Student: The target is a DUF6465 family protein from Anaerostipes, or one domain of it: YKEKISSGKYFHNVLCLSEAKGMDINMKIYTEVQFQSHNVLVADVEKTVKEDIKSKGVKLNSLSSLEIYYQPENLSVFYVAKAKDGTSISNDEPLSIE
The starting binder is an antibody Fv: VH: QVQLVQSGAEVKKPGSSVKVSCKASGGSILFQAISWVRQAPGQGLEWMGWIFLILDTTNYAQKFQGRVIITADESSNTAYMELNSLKSEDTAVYYCAKTSLSIVTPSGGLESGYFTIWGQGTMVTVSS VL: DIVLTQTPLSLPVSLGDQASISCRSSQSLVSSYGGTALHWYLQKPGQSPKLLIYKASNRFSGVPDRFSGSGSGTDFTLKISRVEAEDLGVYFCSQSLADSPITFGAGTKLELK

Computed backbone of the complex, before any changes:
């Protein structure tokens, strides 16, 4: 399964939601993927991905997009981030969600 | 774990083409950067290029530019390497290999381009 | 292209010997993204190459600790502390510096005397 995470009018996890003022951005959203006996918060997936990107020396504000692919059968995550300079950042081994 | 199984040996005439398949199992090829590397009999290893399907990106070694076509098909979980205008010098074992990477530059360069899993190899013989 | 020069091209040994294989690069292999872009493979007779050491000194999963890699910049060494029969074959160094095509050394054949 593939899942893209978005907030407001944008398909990315790192952009500021300041232009979304006047929308329902004040509420805190919890999204959980439930698969068999494995329930995973989308926020934990996002956190794991962001930590991996930072561990490579990449600043999140240098990114123009982030796509996250969660595989619930394996509790595994893959991602593709694009930097503003055209660089792509990805993981070559699945990330595990705890 | 990911495993790579290649198509069988081929005998070809000069001027023809060959297309070698590399079927992945134990993981989706969508998330694998796949390289092709060849080895002429009794010779060293020569990198030909790579494909990374999720990035929709292919890169070729300059020596093979214009003669090699590397593709992948997510539905069959298979990568392909086609080499055109074959010469006797193209007689070699052709390997596919999972390529470790974390960064792809705008020019198509790979950070950490080492090969963690190899297919069994496909012998291609070019003779008249 | 970056040229990797391996020495020796043939290394006759007795089982139990220490073996040392050199790889020298025509330019520095220090990556702008950190680490050293030099890797070692073993190809046993009739088999595909297998990864031994990545980024100069990191042993790949399942590789015995008798294998060690060292070096930086342009000069690299693979050492085998006690050669076993399963270690016989051809050893290749490879570089993967991001702005250059991937290249390999010519290989070092580790063989019995």
Where do they meet?

Tutor: Every structure and binding effect here comes from computation, not measurement. Numbering is sequential along each chain; binder residues carry VH or VL, and the rest are the target's. In CDR-H3, VH S102 and V104 pair backbones with target S90 and S88, while VH K98 forms a salt bridge with target E93. From CDR-H1 and CDR-H2, VH F31, I54 and L55 cover a strand surface formed by target Y69, F78 and V80.

Student: Judge the VH F31L/V104H mutant: does binding drop?

Tutor: Yes, predicted binding drops sharply. Originally VH F31 rests against target Y69 and F78, and VH V104 pairs with target S88. The mutant cannot be placed reliably, so its contacts are unknown. Losing either an aromatic ring or a strand-favoring valine could be costly.

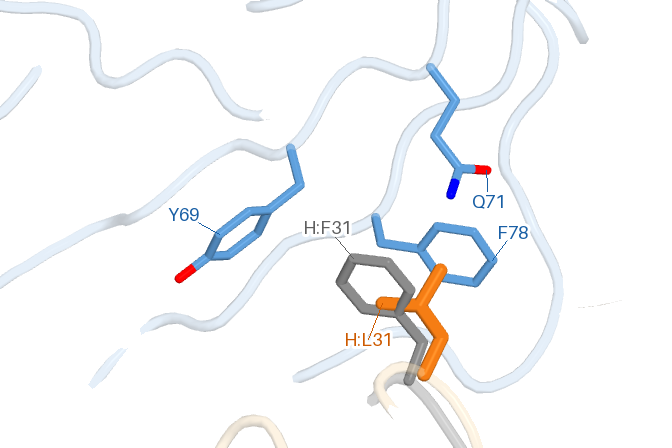
VH F31L laid onto the earlier pose near target Y69, Q71 and F78, with the old side chain gray, the new orange and target residues blue. Dashes in these pictures mark polar contacts in a single prediction; the text counts only contacts that most of the models share.

Student: How should VH K98N/P106A rank against the working design?

Tutor: Below it, by prediction. In CDR-H3, VH K98 pairs with target E93 and VH P106 lies against target G86. No dependable pose emerges for the mutant, but asparagine lacks the charge for that salt bridge, and alanine may loosen the loop.

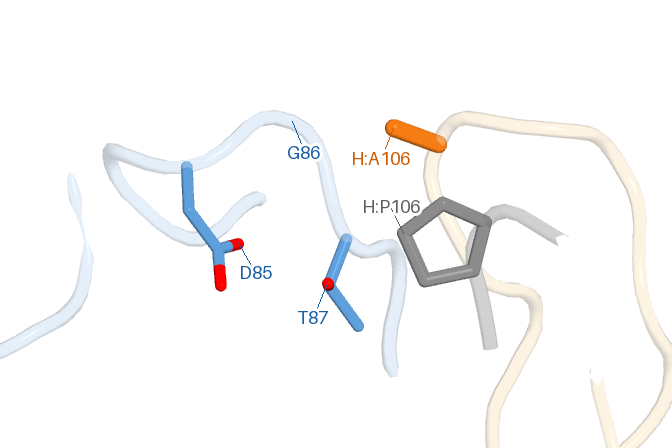
VH P106A beside target D85, G86 and T87.

Student: True or false: VH I54Y/I103Y and the working design bind about equally?

Tutor: False; the mutant is predicted to bind far worse. VH I54 sits on target Y69 and V80, while VH I103 in CDR-H3 skims target T87, S88 and I89. Tyrosine may be too bulky at either position, though the mutant's placement is too uncertain to tell.

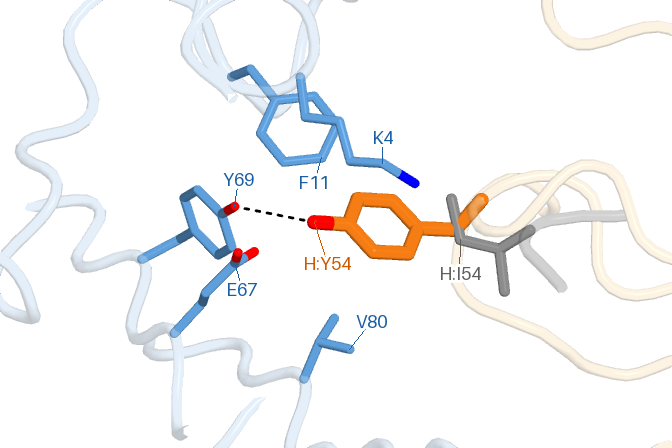
VH I54Y with target F11, Y69 and V80.

Student: Rate VH L55M/L101H as a change to binding.

Tutor: Beneficial, most likely, and this becomes the working design. VH M55 keeps leucine's contacts with target V80 and S88. VH H101 retains the backbone hydrogen bond to target D92, adds one to S90, and nestles against S90, N91 and D92. A polar ring plausibly suits this polar loop, although the binder also gains contacts with target F11, H12 and V14.

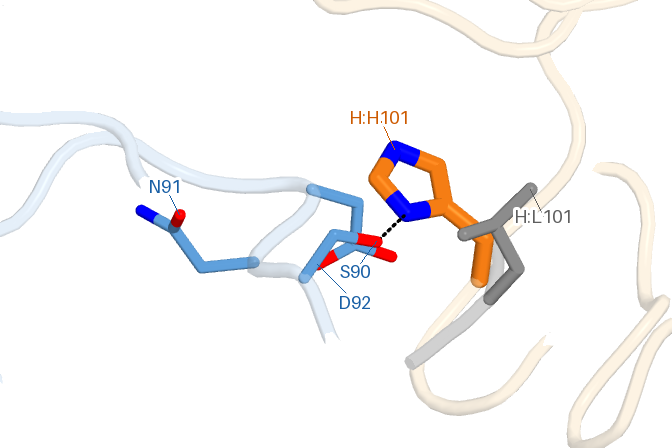
VH L101H near target S90, N91 and D92, with the old binder laid onto the new pose.

Student: Evaluate VH L30V/F31Y against the working design.

Tutor: It probably underperforms. In CDR-H1, shortening VH L30 to valine gives up target F11, while VH Y31 keeps target Y69 and F78 but loses V14. VH I54 also leaves target F11, and VH E74 loses its hydrogen bond to target H12. Either the shorter reach or the added hydroxyl could be responsible.

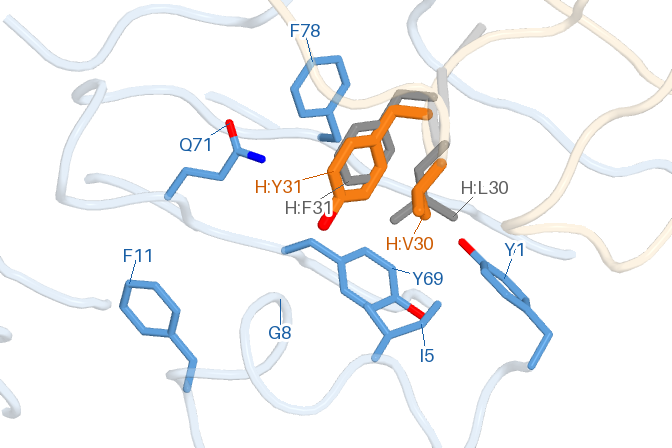
VH L30V/F31Y with target F11, Y69, Q71 and F78.

Student: Does VH L30F/S100G undermine what the working design does well?

Tutor: No, it keeps pace in the predictions, but is not carried forward. VH position 30 trades target F11 for Y69, and VH I54 also leaves F11. Glycine removes the hydrogen bond from VH S100 to target D92. The new aromatic contact may offset these losses, or they may matter little.

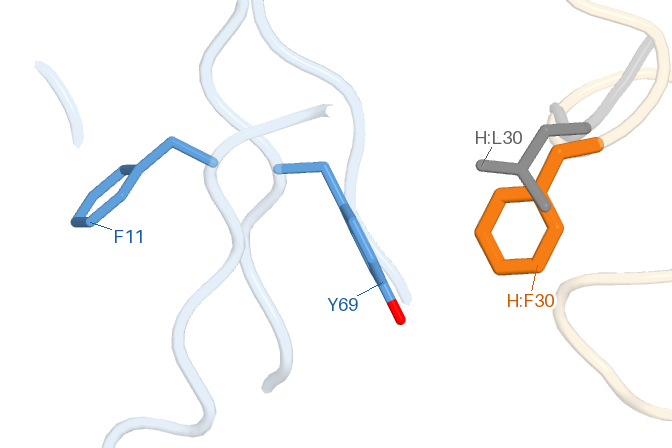
VH L30F with target F11 and Y69.

Student: Judge VH L30R/M55L: does binding drop?

Tutor: No, predicted binding climbs, and both mutations are kept. The restored VH L55 touches target V80 and S88, as methionine does. VH R30 gives up leucine's contact with target F11 and only brushes Y69. Other contacts with target F11, H12 and V14 vanish too, so the contacts don't explain the gain.

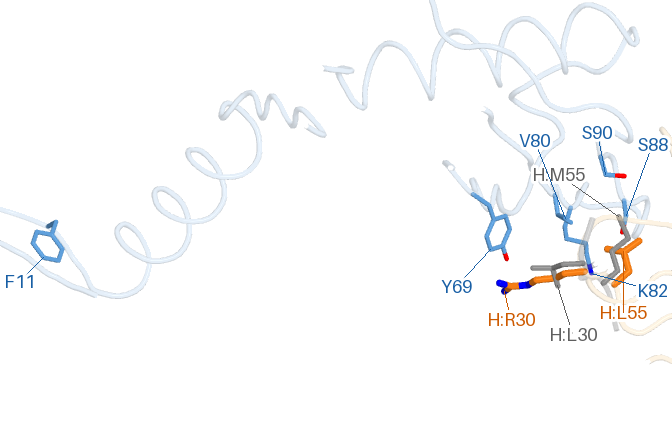
VH L30R/M55L with target F11, Y69, V80 and S88.

Student: Where should VH Q32S/H101D rank?

Tutor: Below the working design, as computed. VH position 32 only grazes target D92 with either side chain. VH D101 keeps the backbone bond to target D92 but loses histidine's packing and its hydrogen bond to target S90. It also puts a negative charge beside D92, so repulsion is a likely contributor.

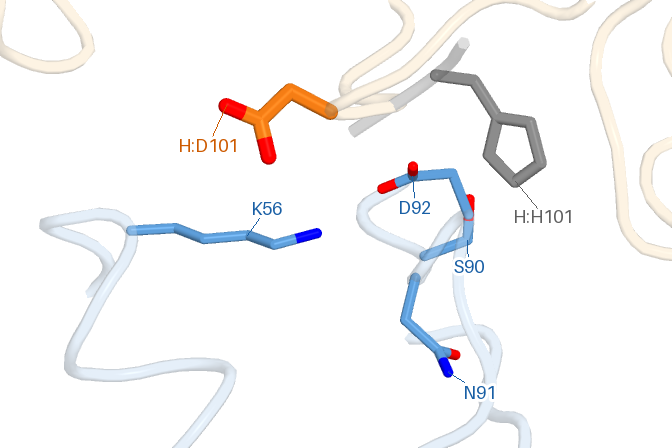
VH H101D with target K56, S90, N91 and D92.

Student: Claim: VH R30V/V104H binds about as well as the working design. True or false?

Tutor: False; it is expected to bind worse. VH H104 preserves the backbone pairing with target S88. VH V30 exchanges a glancing contact with target Y69 for packing against F11, and contacts with target H12 and V14 return. The contacts don't account for the decline; histidine may support the strand shape less well than valine.

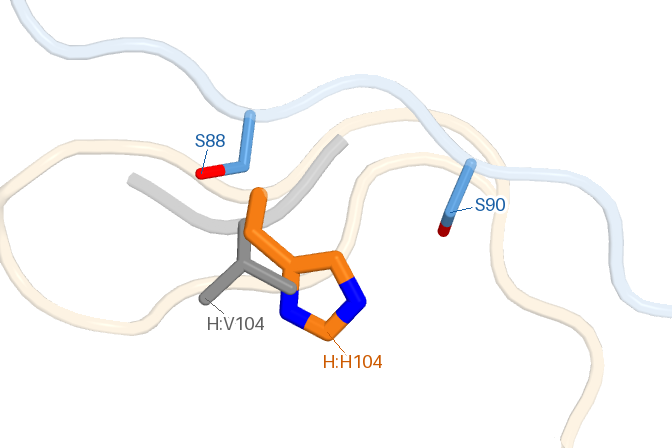
VH V104H near target S88 and S90, with the old binder laid onto the new pose.

Student: How do you rate VH T116S/VL Y33W?

Tutor: Beneficial, according to the predictions, and both join the working design. VH position 116 makes no lasting target contact either way. In CDR-L1, VL W33 reaches target T87, which tyrosine does not hold, perhaps because the indole is larger. VH I103 now meets target I89, and VH H101 swaps a hydrogen bond to target S90 for one to the N91 backbone. Neither mutation is tested alone.

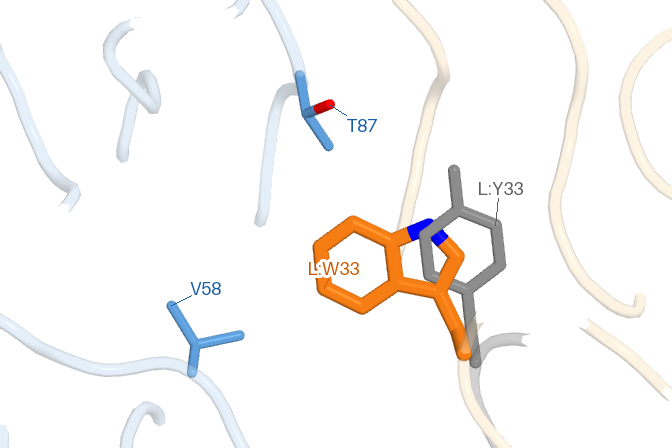
VL Y33W with target V58 and T87.

Student: How does VH S102A/P106L compare with the working design?

Tutor: It probably underperforms by a wide margin. VH S102 hydrogen-bonds to target K56 and D92; alanine keeps only the backbone pairing with target S90. VH L106 retains target G86 but loses T87, and VH H101 loses bonds to target S90 and N91. Removing both a hydroxyl and proline's rigidity may unsettle this stretch.

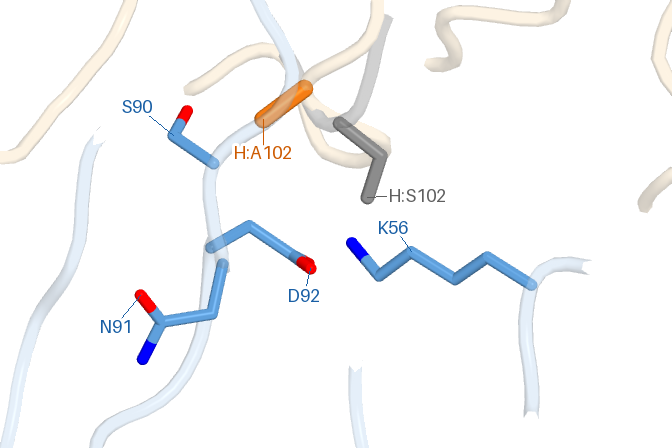
VH S102A with target K56, S90, N91 and D92.

Student: Does VH R30K/K98E undermine the working design?

Tutor: Yes, it weakens predicted binding. VH R30 by now leans on target Y69, which lysine hardly reaches. VH E98 loses the salt bridge to target E93, as expected when a positive charge facing an acid turns negative.

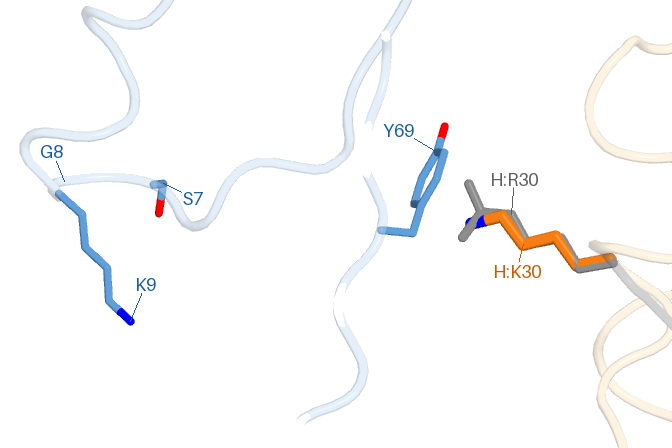
VH R30K with target S7, G8, K9 and Y69.

Student: Judge VH F31M/Y114L: does binding drop?

Tutor: Yes, modelled binding drops steeply. VH M31 still touches target Y69 and F78, VH L114 in CDR-H3 loses a faint contact with target D92, and VH H101 shifts a hydrogen bond from target N91 to S90. These modest changes hardly explain so large a fall, though the target's aromatic patch may prefer a ring.

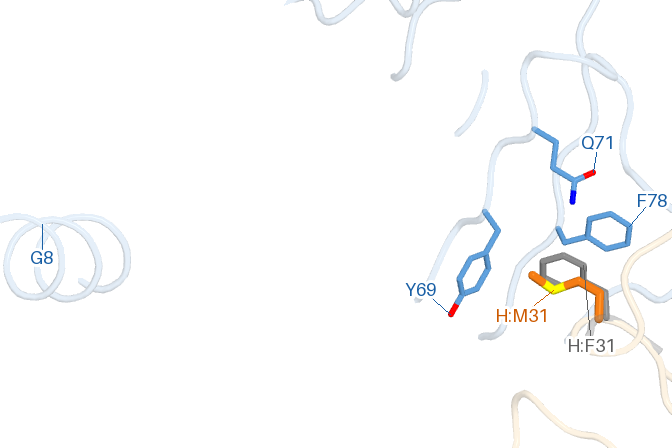
VH F31M with target Y69, Q71 and F78.

Student: How should VH S100T/S102Q be ranked?

Tutor: Below the working design in predicted binding. VH T100 sits more snugly against target D92 than serine does. VH Q102 keeps the backbone pairing with target S90 and lies against K56, but loses the hydrogen bonds to K56 and D92. Glutamine is polar, yet seems too long to replace serine here.

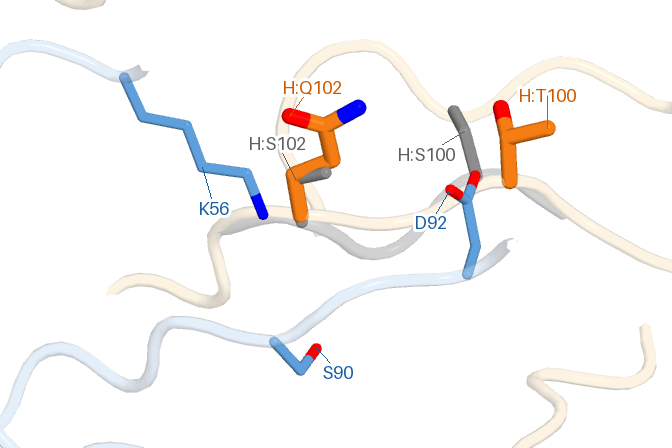
VH S100T/S102Q with target K56, S90 and D92.

Student: True or false: VH S102F/VL W33L matches the working design?

Tutor: False; its computed binding is worse. VH F102 loses serine's hydrogen bonds, even the backbone pairing, and merely grazes target S90 and D92. VL L33 lets go of target T87. The first side chain is plausibly too large for its polar niche, the second too small to reach.

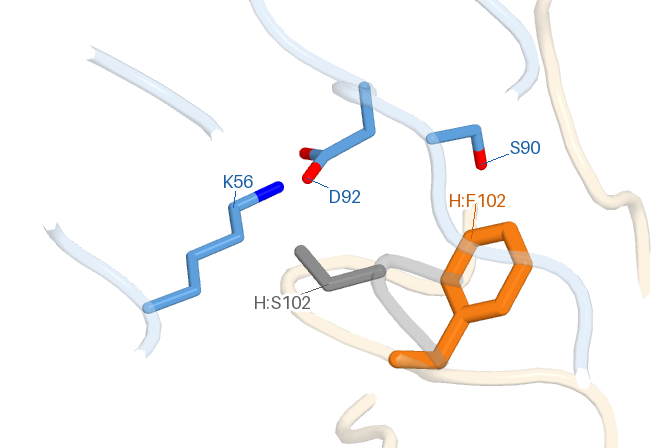
VH S102F with target K56, S90 and D92.

Student: Rate VH L55V/Y114D.

Tutor: Harmful, most likely. VH L55 rests on target S88, whereas the shorter valine only skims S88 and V80. VH D114 loses tyrosine's light touch on target D92, and its charge may suit that acidic area poorly. The hydrogen bond from VH S102 to target K56 also disappears.

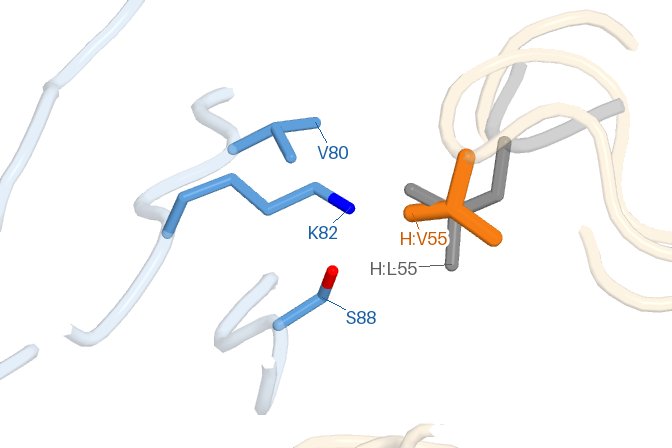
VH L55V with target V80, K82 and S88.

Student: Evaluate VH K98N/V104T against the working design.

Tutor: It probably falls short. VH T104 keeps valine's branched shape and the backbone pairing with target S88, while VH N98 loses target E93. The missing salt bridge is the likelier cause, though threonine's polarity may contribute.

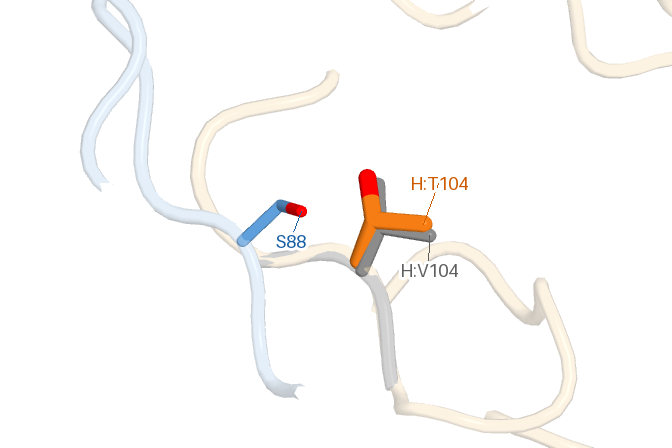
VH V104T beside target S88.

Student: Does VH F52G/I54V undermine what the working design does well?

Tutor: No, it is predicted to build on it, and both mutations stay. VH V54 covers target Y69 and V80 as isoleucine does, while VH G52 gives up phenylalanine's contact with target S90. VH L55 and H101 shed some contacts too. These losses don't explain the improvement; smaller side chains might let CDR-H2 settle more comfortably.

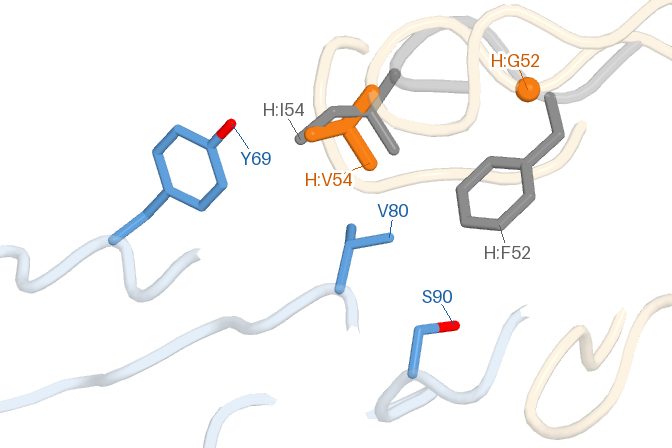
VH F52G/I54V with target Y69, V80 and S90.

Student: Which design is best overall?

Tutor: That one, with predicted binding far better than the start and a confidently modelled interface. It carries VH L30R/F52G/I54V/L101H/T116S and VL Y33W: VH: QVQLVQSGAEVKKPGSSVKVSCKASGGSIRFQAISWVRQAPGQGLEWMGWIGLVLDTTNYAQKFQGRVIITADESSNTAYMELNSLKSEDTAVYYCAKTSHSIVTPSGGLESGYFSIWGQGTMVTVSS VL: DIVLTQTPLSLPVSLGDQASISCRSSQSLVSSWGGTALHWYLQKPGQSPKLLIYKASNRFSGVPDRFSGSGSGTDFTLKISRVEAEDLGVYFCSQSLADSPITFGAGTKLELK

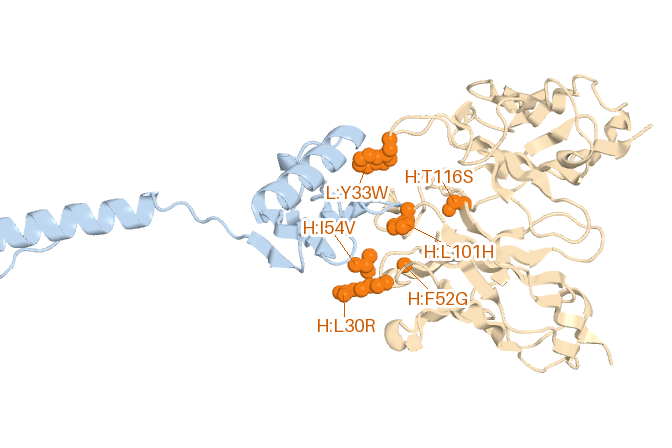
The final complex, with the target pale blue, the binder pale orange and side chains that differ from the start as orange spheres.

Student: So what does this target want from a binder?

Tutor: The predictions favor a CDR-H3 that pairs backbones with target S88 and S90. Along it, they favor valine at VH 104, a small hydroxyl at VH 102 for target K56 and D92, histidine at VH 101 beside target D92, proline at VH 106 against target G86, and a positive charge at VH 98 for target E93.

Around that core, they favor phenylalanine at VH 31 on target Y69 and F78, arginine at VH 30 alongside, aliphatic side chains at VH 54 and 55 over target V80, and tryptophan at VL 33 against target V58 and T87. VH 52 can do without a ring.

Because the mutations come in pairs, these individual preferences are inferences. The predictions argue against acids near target D92 and E93, replacing VH F31 or S102, adding tyrosines at VH 54 and 103 together, and counting on extra contacts with target F11, H12 and V14 to improve a design.